Designing an antibody Fv against a Lysinibacillus acyl carrier protein

The target was an acyl carrier protein from Lysinibacillus, one of a family of small proteins that carry acyl chains during biosynthesis. Its site was a largely helical surface with adjoining loops, where hydrophobic side chains lay among acidic ones.

Target sequence: MDIREYVLTSLQEKHEIEKLENLDELNYVEEGYVDSFGLVQFVFDLEEQFNITFSDEEMMSKDFQIVGKLIQLIEDKLSNL

Starting Fv: VH: EVQLQESGPSLVKPSQTLSLTCSVTGDLSPVRLLSWIRKFPGNKLEYMGYIAFLDDTSYHPSLKSRISITRDTSKNQHYLQLSSVTTEDTATYYCANYILDYWGEGTLVTVSA VL: DIVLTQSPATLSVTPGDSVSLSCRASQSVSNYLHWYQQKSHESPRLLIKYASTLASGIPSRFSGSGSGTDFTLSINSVETEDFGMYFCQQQHGNQATFGGGTKLEIK

Backbone model:
Amino acid sequence: MDIREYVLTSLQEKHEIEKLENLDELNYVEEGYVDSFGLVQFVFDLEEQFNITFSDEEMMSKDFQIVGKLIQLIEDKLSNL
Amino acid sequence: EVQLQESGPSLVKPSQTLSLTCSVTGDLSPVRLLSWIRKFPGNKLEYMGYIAFLDDTSYHPSLKSRISITRDTSKNQHYLQLSSVTTEDTATYYCANYILDYWGEGTLVTVSA
Amino acid sequence: DIVLTQSPATLSVTPGDSVSLSCRASQSVSNYLHWYQQKSHESPRLLIKYASTLASGIPSRFSGSGSGTDFTLSINSVETEDFGMYFCQQQHGNQATFGGGTKLEIK
Repeated sequence: MDIREYVLTSLQEKHEIEKLENLDELNYVEEGYVDSFGLVQFVFDLEEQFNITFSDEEMMSKDFQIVGKLIQLIEDKLSNL
Repeated sequence: EVQLQESGPSLVKPSQTLSLTCSVTGDLSPVRLLSWIRKFPGNKLEYMGYIAFLDDTSYHPSLKSRISITRDTSKNQHYLQLSSVTTEDTATYYCANYILDYWGEGTLVTVSA
Repeated sequence: DIVLTQSPATLSVTPGDSVSLSCRASQSVSNYLHWYQQKSHESPRLLIKYASTLASGIPSRFSGSGSGTDFTLSINSVETEDFGMYFCQQQHGNQATFGGGTKLEIK
């Protein structure tokens, strides 16, 4: 499945995100589109879907909370497999 | 594989604070949210609350005034404190990760005079 | 708060029987419903995640179905090691809850 499609679909399923413009720059945590349970569930869904593992350092980075940068991080991990 | 182990006193007097520790060992990447659950006599489970990776917490509404869940990432330990206990808090206490696929062995805590 | 109601409270069966356990939610939980088994003197064990996905290492005689408010755990040909408590648990909202449990016992 396309990485961008999966990320956006997952966020839209859990929270009201369909009204947003310029989604690559969205901070989906700070804007309240996920709560703490939703964020953890989202991380596990990504790791399972793409067979990757995020480090604690990566998950604590502000870049992780930004849709476009999260997508890039996933792409980078898949290129390094 | 992650391993979880509860520890703390097995007997607590009414009105005291119950304090438990969950020690996490093994592969730590699955532990992004740690929950506390208790099982009452009669096989009833209660989800008490959690602490997540960013140190945010959520508590069962009936416990909110008495519960604190914290952690120390340098020790890979998570803590439960439940204040003002009564005999109705007698239960087996478990810690578990997200989705509750890894559970500790549980520790029985009896609240008795 | 989302209440999960499990039925029946007790189910008495003979090994080899096939059974279904019900879990009903007071409001939709989508597919964020999980099933656990707890045998005497053991910690709970995850059987089914997300309503229908078999957890790692769980025998294929276990299966889950449903979405929204009505969920079923099915066991084809119950084995002697299957007797114990079964719990459903939802994690759709920011408050997880458990059902009251179904005891599966030998007839």

Residues are numbered sequentially along each chain, not by an antibody scheme. Binder residues are marked heavy or light, and all others belong to the target. Nothing was measured in a laboratory: every structure and outcome was a computed prediction.

1. For heavy p.Arg32Asn + heavy p.Tyr98Leu, predicted binding was far lower. In CDR-H1, heavy Arg32 had formed a salt bridge with Glu47 and lain against Val40, Phe44 and Met59. In CDR-H3, heavy Tyr98 had covered Phe37, Val40, Gln41 and Phe44. The smaller replacements probably lost that reach, but the candidate could not be placed reliably, and neither substitution was isolated.

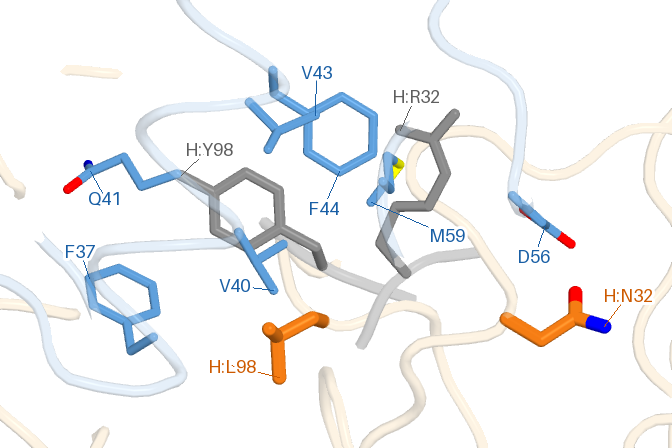
Heavy p.Arg32Asn + heavy p.Tyr98Leu laid onto the earlier pose near Phe37, Phe44 and Met59, with old side chains gray, new ones orange and target residues blue. In every panel, a dashed line is a polar contact in that particular model; the text counts only contacts that most of the models share.

2. The heavy p.Pro30Met candidate showed essentially unchanged predicted binding. Neither side chain made lasting contact with the target from this CDR-H1 position, so the starting Fv remained the working design.

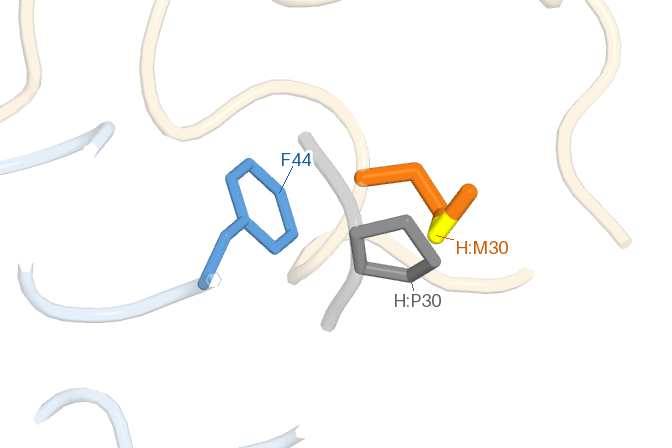
Heavy p.Pro30Met with target Phe44.

3. Per the model, binding after heavy p.Ser29His + light p.Gly93Met moved downward. The CDR-H1 histidine only grazed Thr53, while the CDR-L3 methionine lost glycine's faint contact with Phe37. Heavy Arg32 also left Phe44 and heavy Tyr50 stopped packing against Ser36, suggesting that the added bulk disturbed the fit.

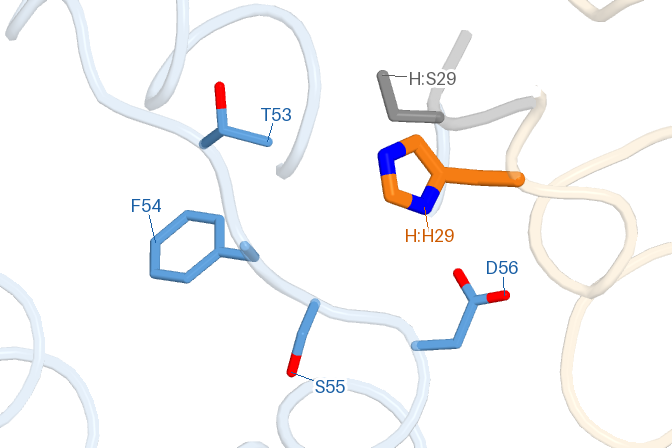
Heavy p.Ser29His with target Thr53, Phe54 and Asp56.

4. For heavy p.Ile99Leu, predicted binding was lower. This CDR-H3 leucine reached Phe44, which isoleucine had not, and the light chain gained hydrogen bonds to Asp45 and Gln41. Heavy Tyr50 lost its packing on Ser36, but the contacts did not clearly explain the decline.

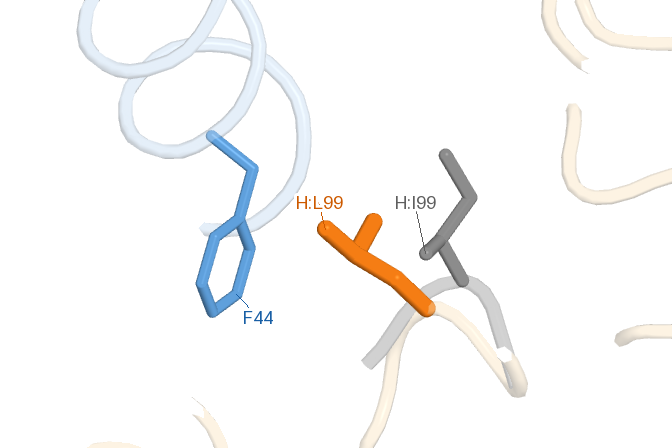
Heavy p.Ile99Leu with target Phe44, the old binder laid onto the new pose.

5. The heavy p.Pro30Arg + heavy p.Leu54Asp candidate showed better predicted binding and became the working design. Heavy Arg30 formed a salt bridge with Glu48, where proline had contributed no steady contact. In CDR-H2, heavy Asp54 hydrogen-bonded to Ser36, whereas leucine had merely brushed Leu39 and Gln65. Both polar pairings suited their surroundings, and the credit could not be divided.

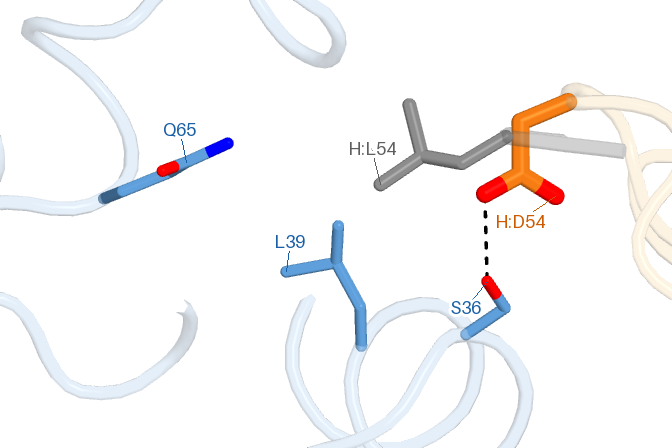
Heavy p.Leu54Asp with target Ser36, Leu39 and Gln65.

6. Modelled binding after heavy p.Leu33Trp + light p.Gln91Trp fell sharply. Heavy Leu33 in CDR-H1 had rested against Phe37 and Val40, and light Gln91 in CDR-L3 against Phe37. No dependable pose emerged, perhaps because the bulky indole rings crowded the space around that phenylalanine.

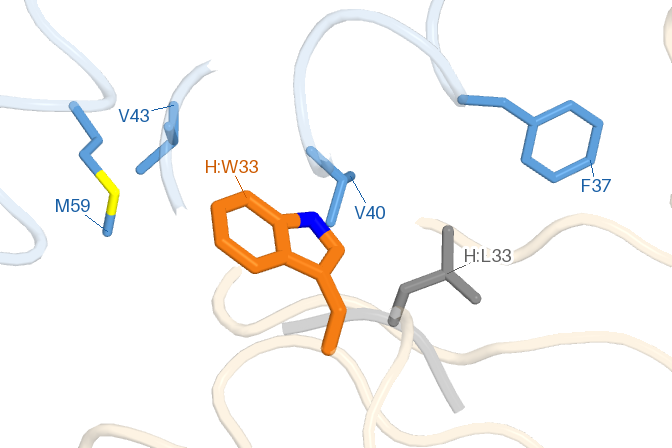
Heavy p.Leu33Trp with target Phe37 and Val40.

7. For light p.Tyr32Trp + light p.Lys49Arg, predicted binding was about steady. The CDR-L1 tryptophan kept tyrosine's packing against Lys14 and Gln41 but lost the hydrogen bonds. The framework arginine turned a marginal contact with Glu48 into a salt bridge. With no net gain, neither substitution was kept.

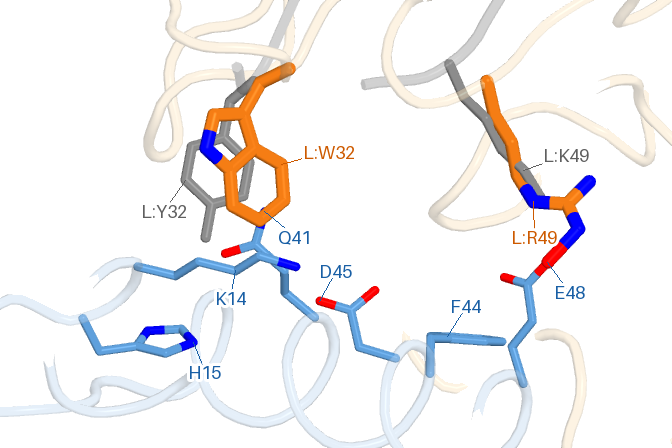
Light p.Tyr32Trp + light p.Lys49Arg with target Lys14, Gln41 and Glu48.

8. The light p.Tyr32Phe candidate showed little change in predicted binding. Removing the hydroxyl eliminated hydrogen bonds to Gln41 and the Lys14 backbone, while the ring stayed against both residues. Those bonds apparently added little.

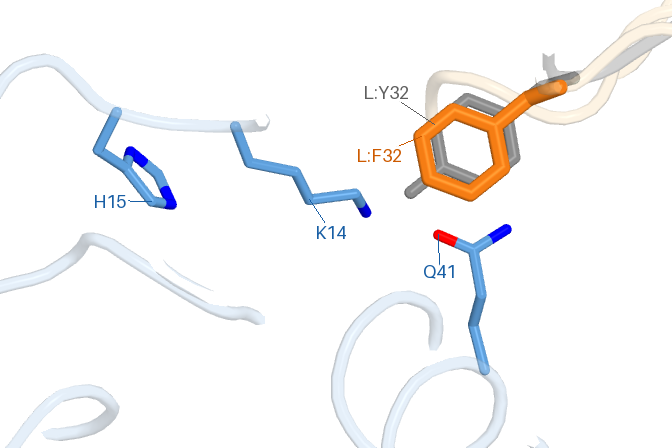
Light p.Tyr32Phe with target Lys14 and Gln41.

9. Per the model, binding after light p.Tyr32Pro moved neither clearly up nor down. Proline gave up the aromatic packing too, retaining only a faint contact with Gln41. Even the ring seemed dispensable, although the working design kept its tyrosine.

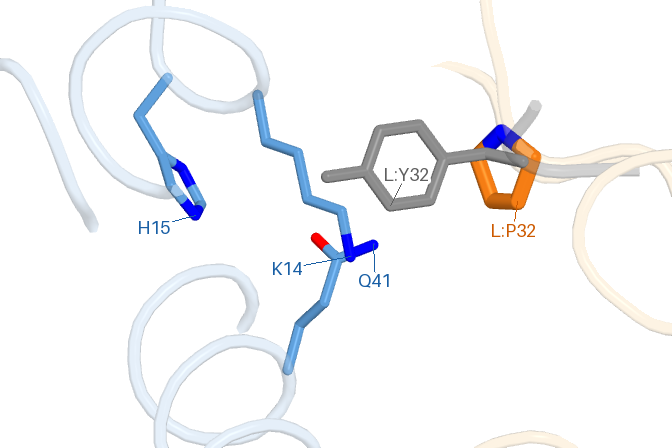
Light p.Tyr32Pro with target Lys14 and Gln41.

10. For heavy p.Arg32Tyr, predicted binding was higher, and the substitution was carried forward. Tyrosine kept the packing against Val40 and Met59, extended it to Asp56 and Met60, and hydrogen-bonded to Asp56. Heavy Arg30 took over the Glu47 salt bridge and the bond to the Phe54 backbone. The ring probably suited this methionine-rich patch, with the neighboring arginine still supplying the charge.

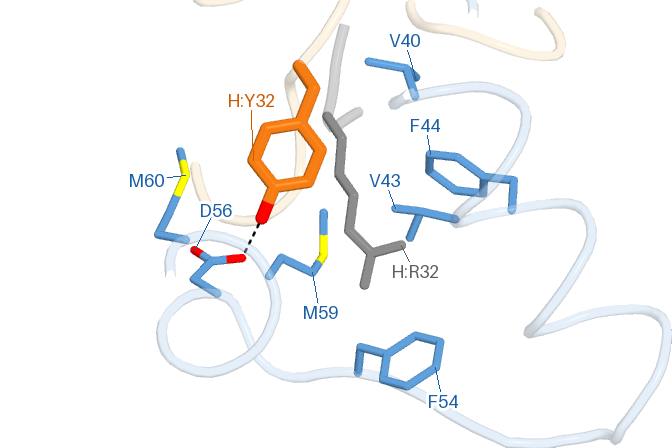
Heavy p.Arg32Tyr with target Val40, Asp56, Met59 and Met60.

11. The light p.Tyr50Asp candidate showed poorer predicted binding. This CDR-L2 tyrosine had hydrogen-bonded to Asp45 and lain against Glu48. Aspartate put a negative charge beside both, probably causing repulsion, and light Thr53 lost its hold on Glu48.

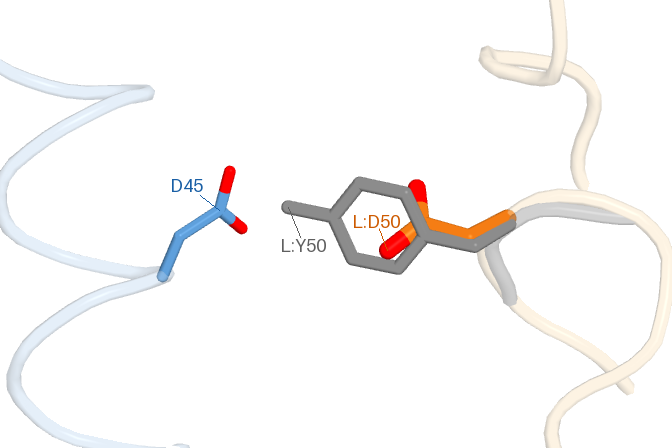
Light p.Tyr50Asp with target Asp45, the old binder laid onto the new pose.

12. Modelled binding after heavy p.Tyr98Gly dropped steeply. Tyrosine's packing across Phe37, Val40, Gln41 and Phe44 and its hydrogen bond to Gln41 gave way to a glancing contact with Val40. Nearby contacts rearranged without compensating. This lone substitution pointed to the ring as a central anchor, though glycine may also have loosened the loop.

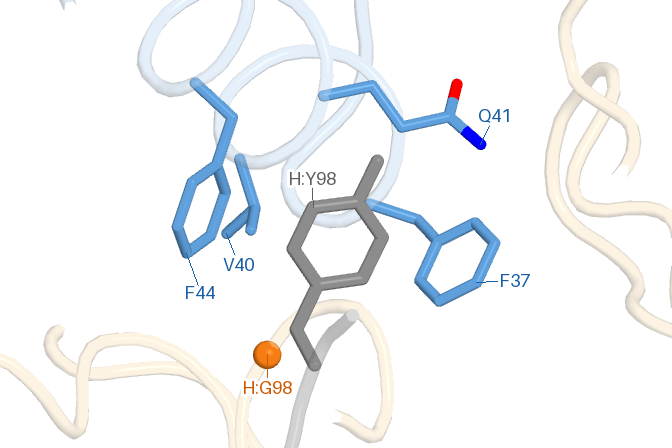
Heavy p.Tyr98Gly with target Phe37, Val40, Gln41 and Phe44.

13. For heavy p.Tyr98Leu + light p.Gln91Arg, predicted binding was far lower. Leucine replaced the broad central ring, and a long, charged arginine replaced the glutamine against Phe37. The model found no trustworthy pose. The result fitted a need for heavy Tyr98, but either substitution could have contributed.

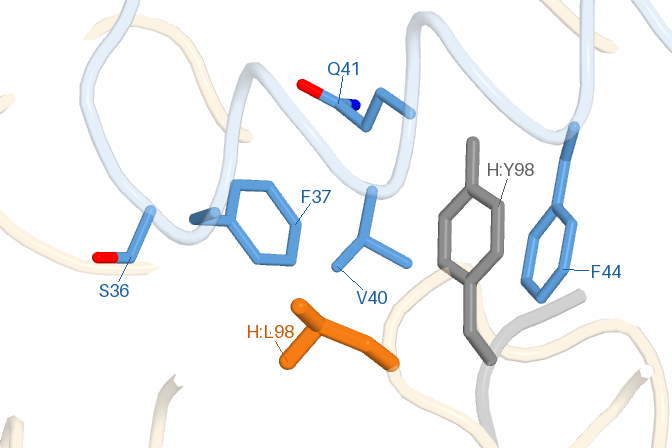
Heavy p.Tyr98Leu with target Phe37, Val40, Gln41 and Phe44.

14. The heavy p.Phe53Gln candidate showed poorer predicted binding. The CDR-H2 phenylalanine had leaned on Ser36 and Val40, whereas glutamine made no persistent contact. A flexible, polar side chain was evidently a poor stand-in for the flat, nonpolar ring.

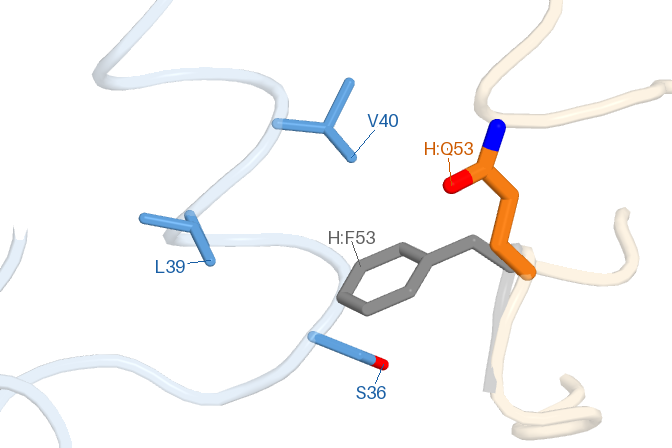
Heavy p.Phe53Gln with target Ser36, Leu39 and Val40.

15. Per the model, binding after light p.Asn94Lys moved strongly upward, making this the working design. The CDR-L3 lysine preserved asparagine's packing against Phe37 and added a salt bridge to Asp35. Its hydrocarbon stem and charged tip plausibly served both neighbors at once. Elsewhere, heavy Phe53 regained Met59, and the backbone of light His92 hydrogen-bonded to Gln41 as heavy Tyr98 lost its own bond there.

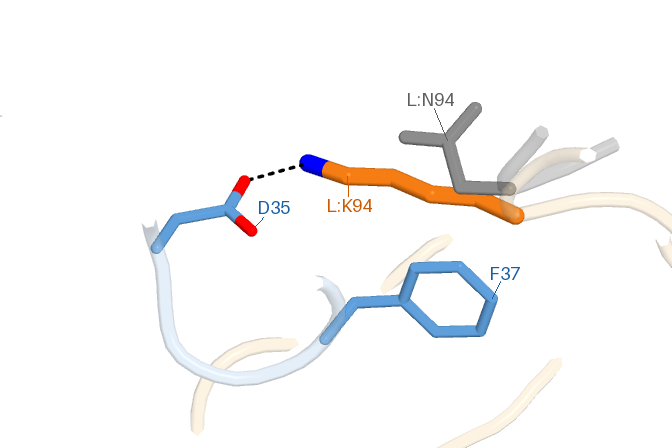
Light p.Asn94Lys with target Asp35 and Phe37.

16. For light p.Gly93Asn + light p.Lys94Asp, predicted binding was lower. Light Asn93 only skimmed Phe37, as glycine had. Light Asp94 still packed against Phe37 but could not pair with Asp35. The lost salt bridge was the likeliest cause, although the substitutions were not tested separately.

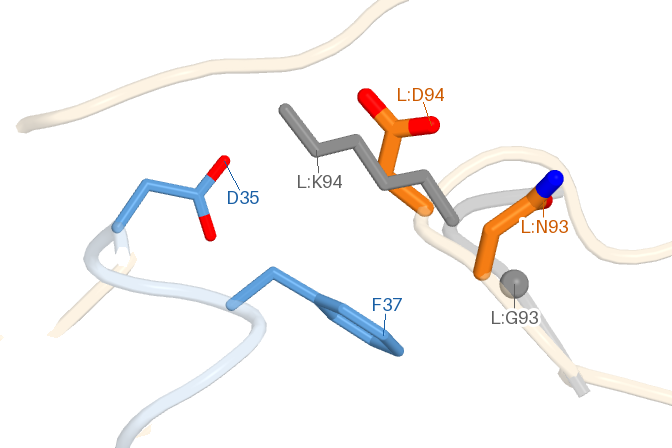
Light p.Gly93Asn + light p.Lys94Asp with target Asp35 and Phe37.

17. The heavy p.Phe53Val + light p.Tyr50Ser candidate showed far poorer predicted binding. Valine lost the ring's contacts with Ser36, Val40, Met59 and Met60. Serine scarcely reached Phe44 and Glu48, where tyrosine had made a hydrogen bond to the Phe44 backbone and packed against Glu48. Heavy Tyr32 also lost its bond to Asp56. Shrinking both aromatics probably left gaps, with each one's share unknown.

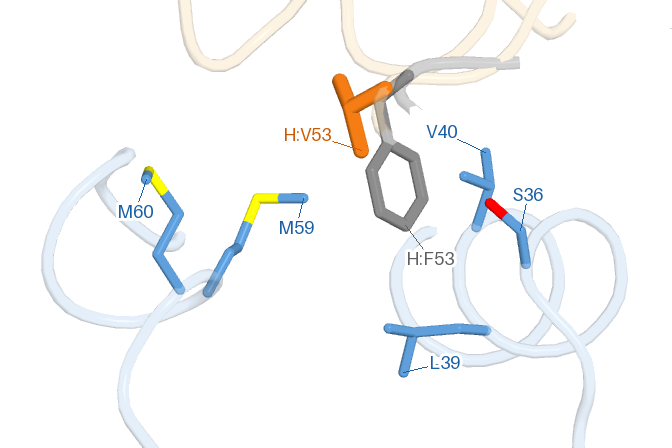
Heavy p.Phe53Val with target Ser36, Val40, Met59 and Met60.

The best design overall was candidate 15, carrying heavy p.Pro30Arg + heavy p.Arg32Tyr + heavy p.Leu54Asp + light p.Asn94Lys. Its modelled interface was confident, and its predicted binding was far better than that of the starting Fv.

Final Fv: VH: EVQLQESGPSLVKPSQTLSLTCSVTGDLSRVYLLSWIRKFPGNKLEYMGYIAFDDDTSYHPSLKSRISITRDTSKNQHYLQLSSVTTEDTATYYCANYILDYWGEGTLVTVSA VL: DIVLTQSPATLSVTPGDSVSLSCRASQSVSNYLHWYQQKSHESPRLLIKYASTLASGIPSRFSGSGSGTDFTLSINSVETEDFGMYFCQQQHGKQATFGGGTKLEIK

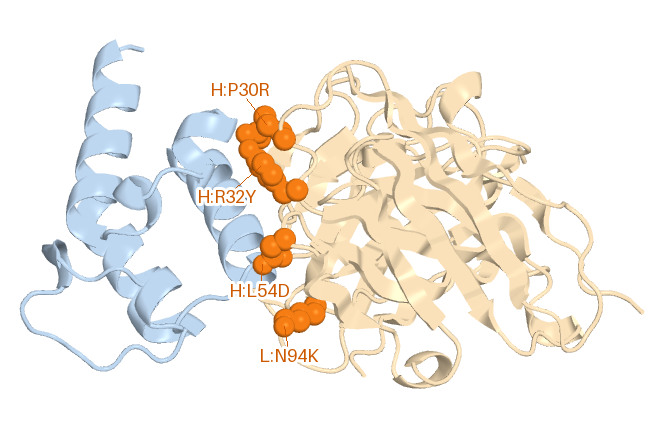
The final complex, with the target pale blue, the binder pale orange and side chains that differ from the start as orange spheres.

The predictions favored aromatic side chains over the target's hydrophobic center: heavy Tyr98 across Phe37, Val40 and Phe44, with heavy Tyr32 and heavy Phe53 against Val40, Met59 and Met60. At the acidic rim, they favored light Lys94 facing Asp35 and light Tyr50 beside Glu48. They also favored, as a pair, basic heavy Arg30 near Glu47 and hydrogen-bonding heavy Asp54 at Ser36. Light position 32 tolerated varied side chains.

The changes to avoid, by these predictions, were smaller or nonaromatic replacements for the anchoring rings, negative charge at light position 50 and probably 94, and paired tryptophans at heavy 33 and light 91 around Phe37.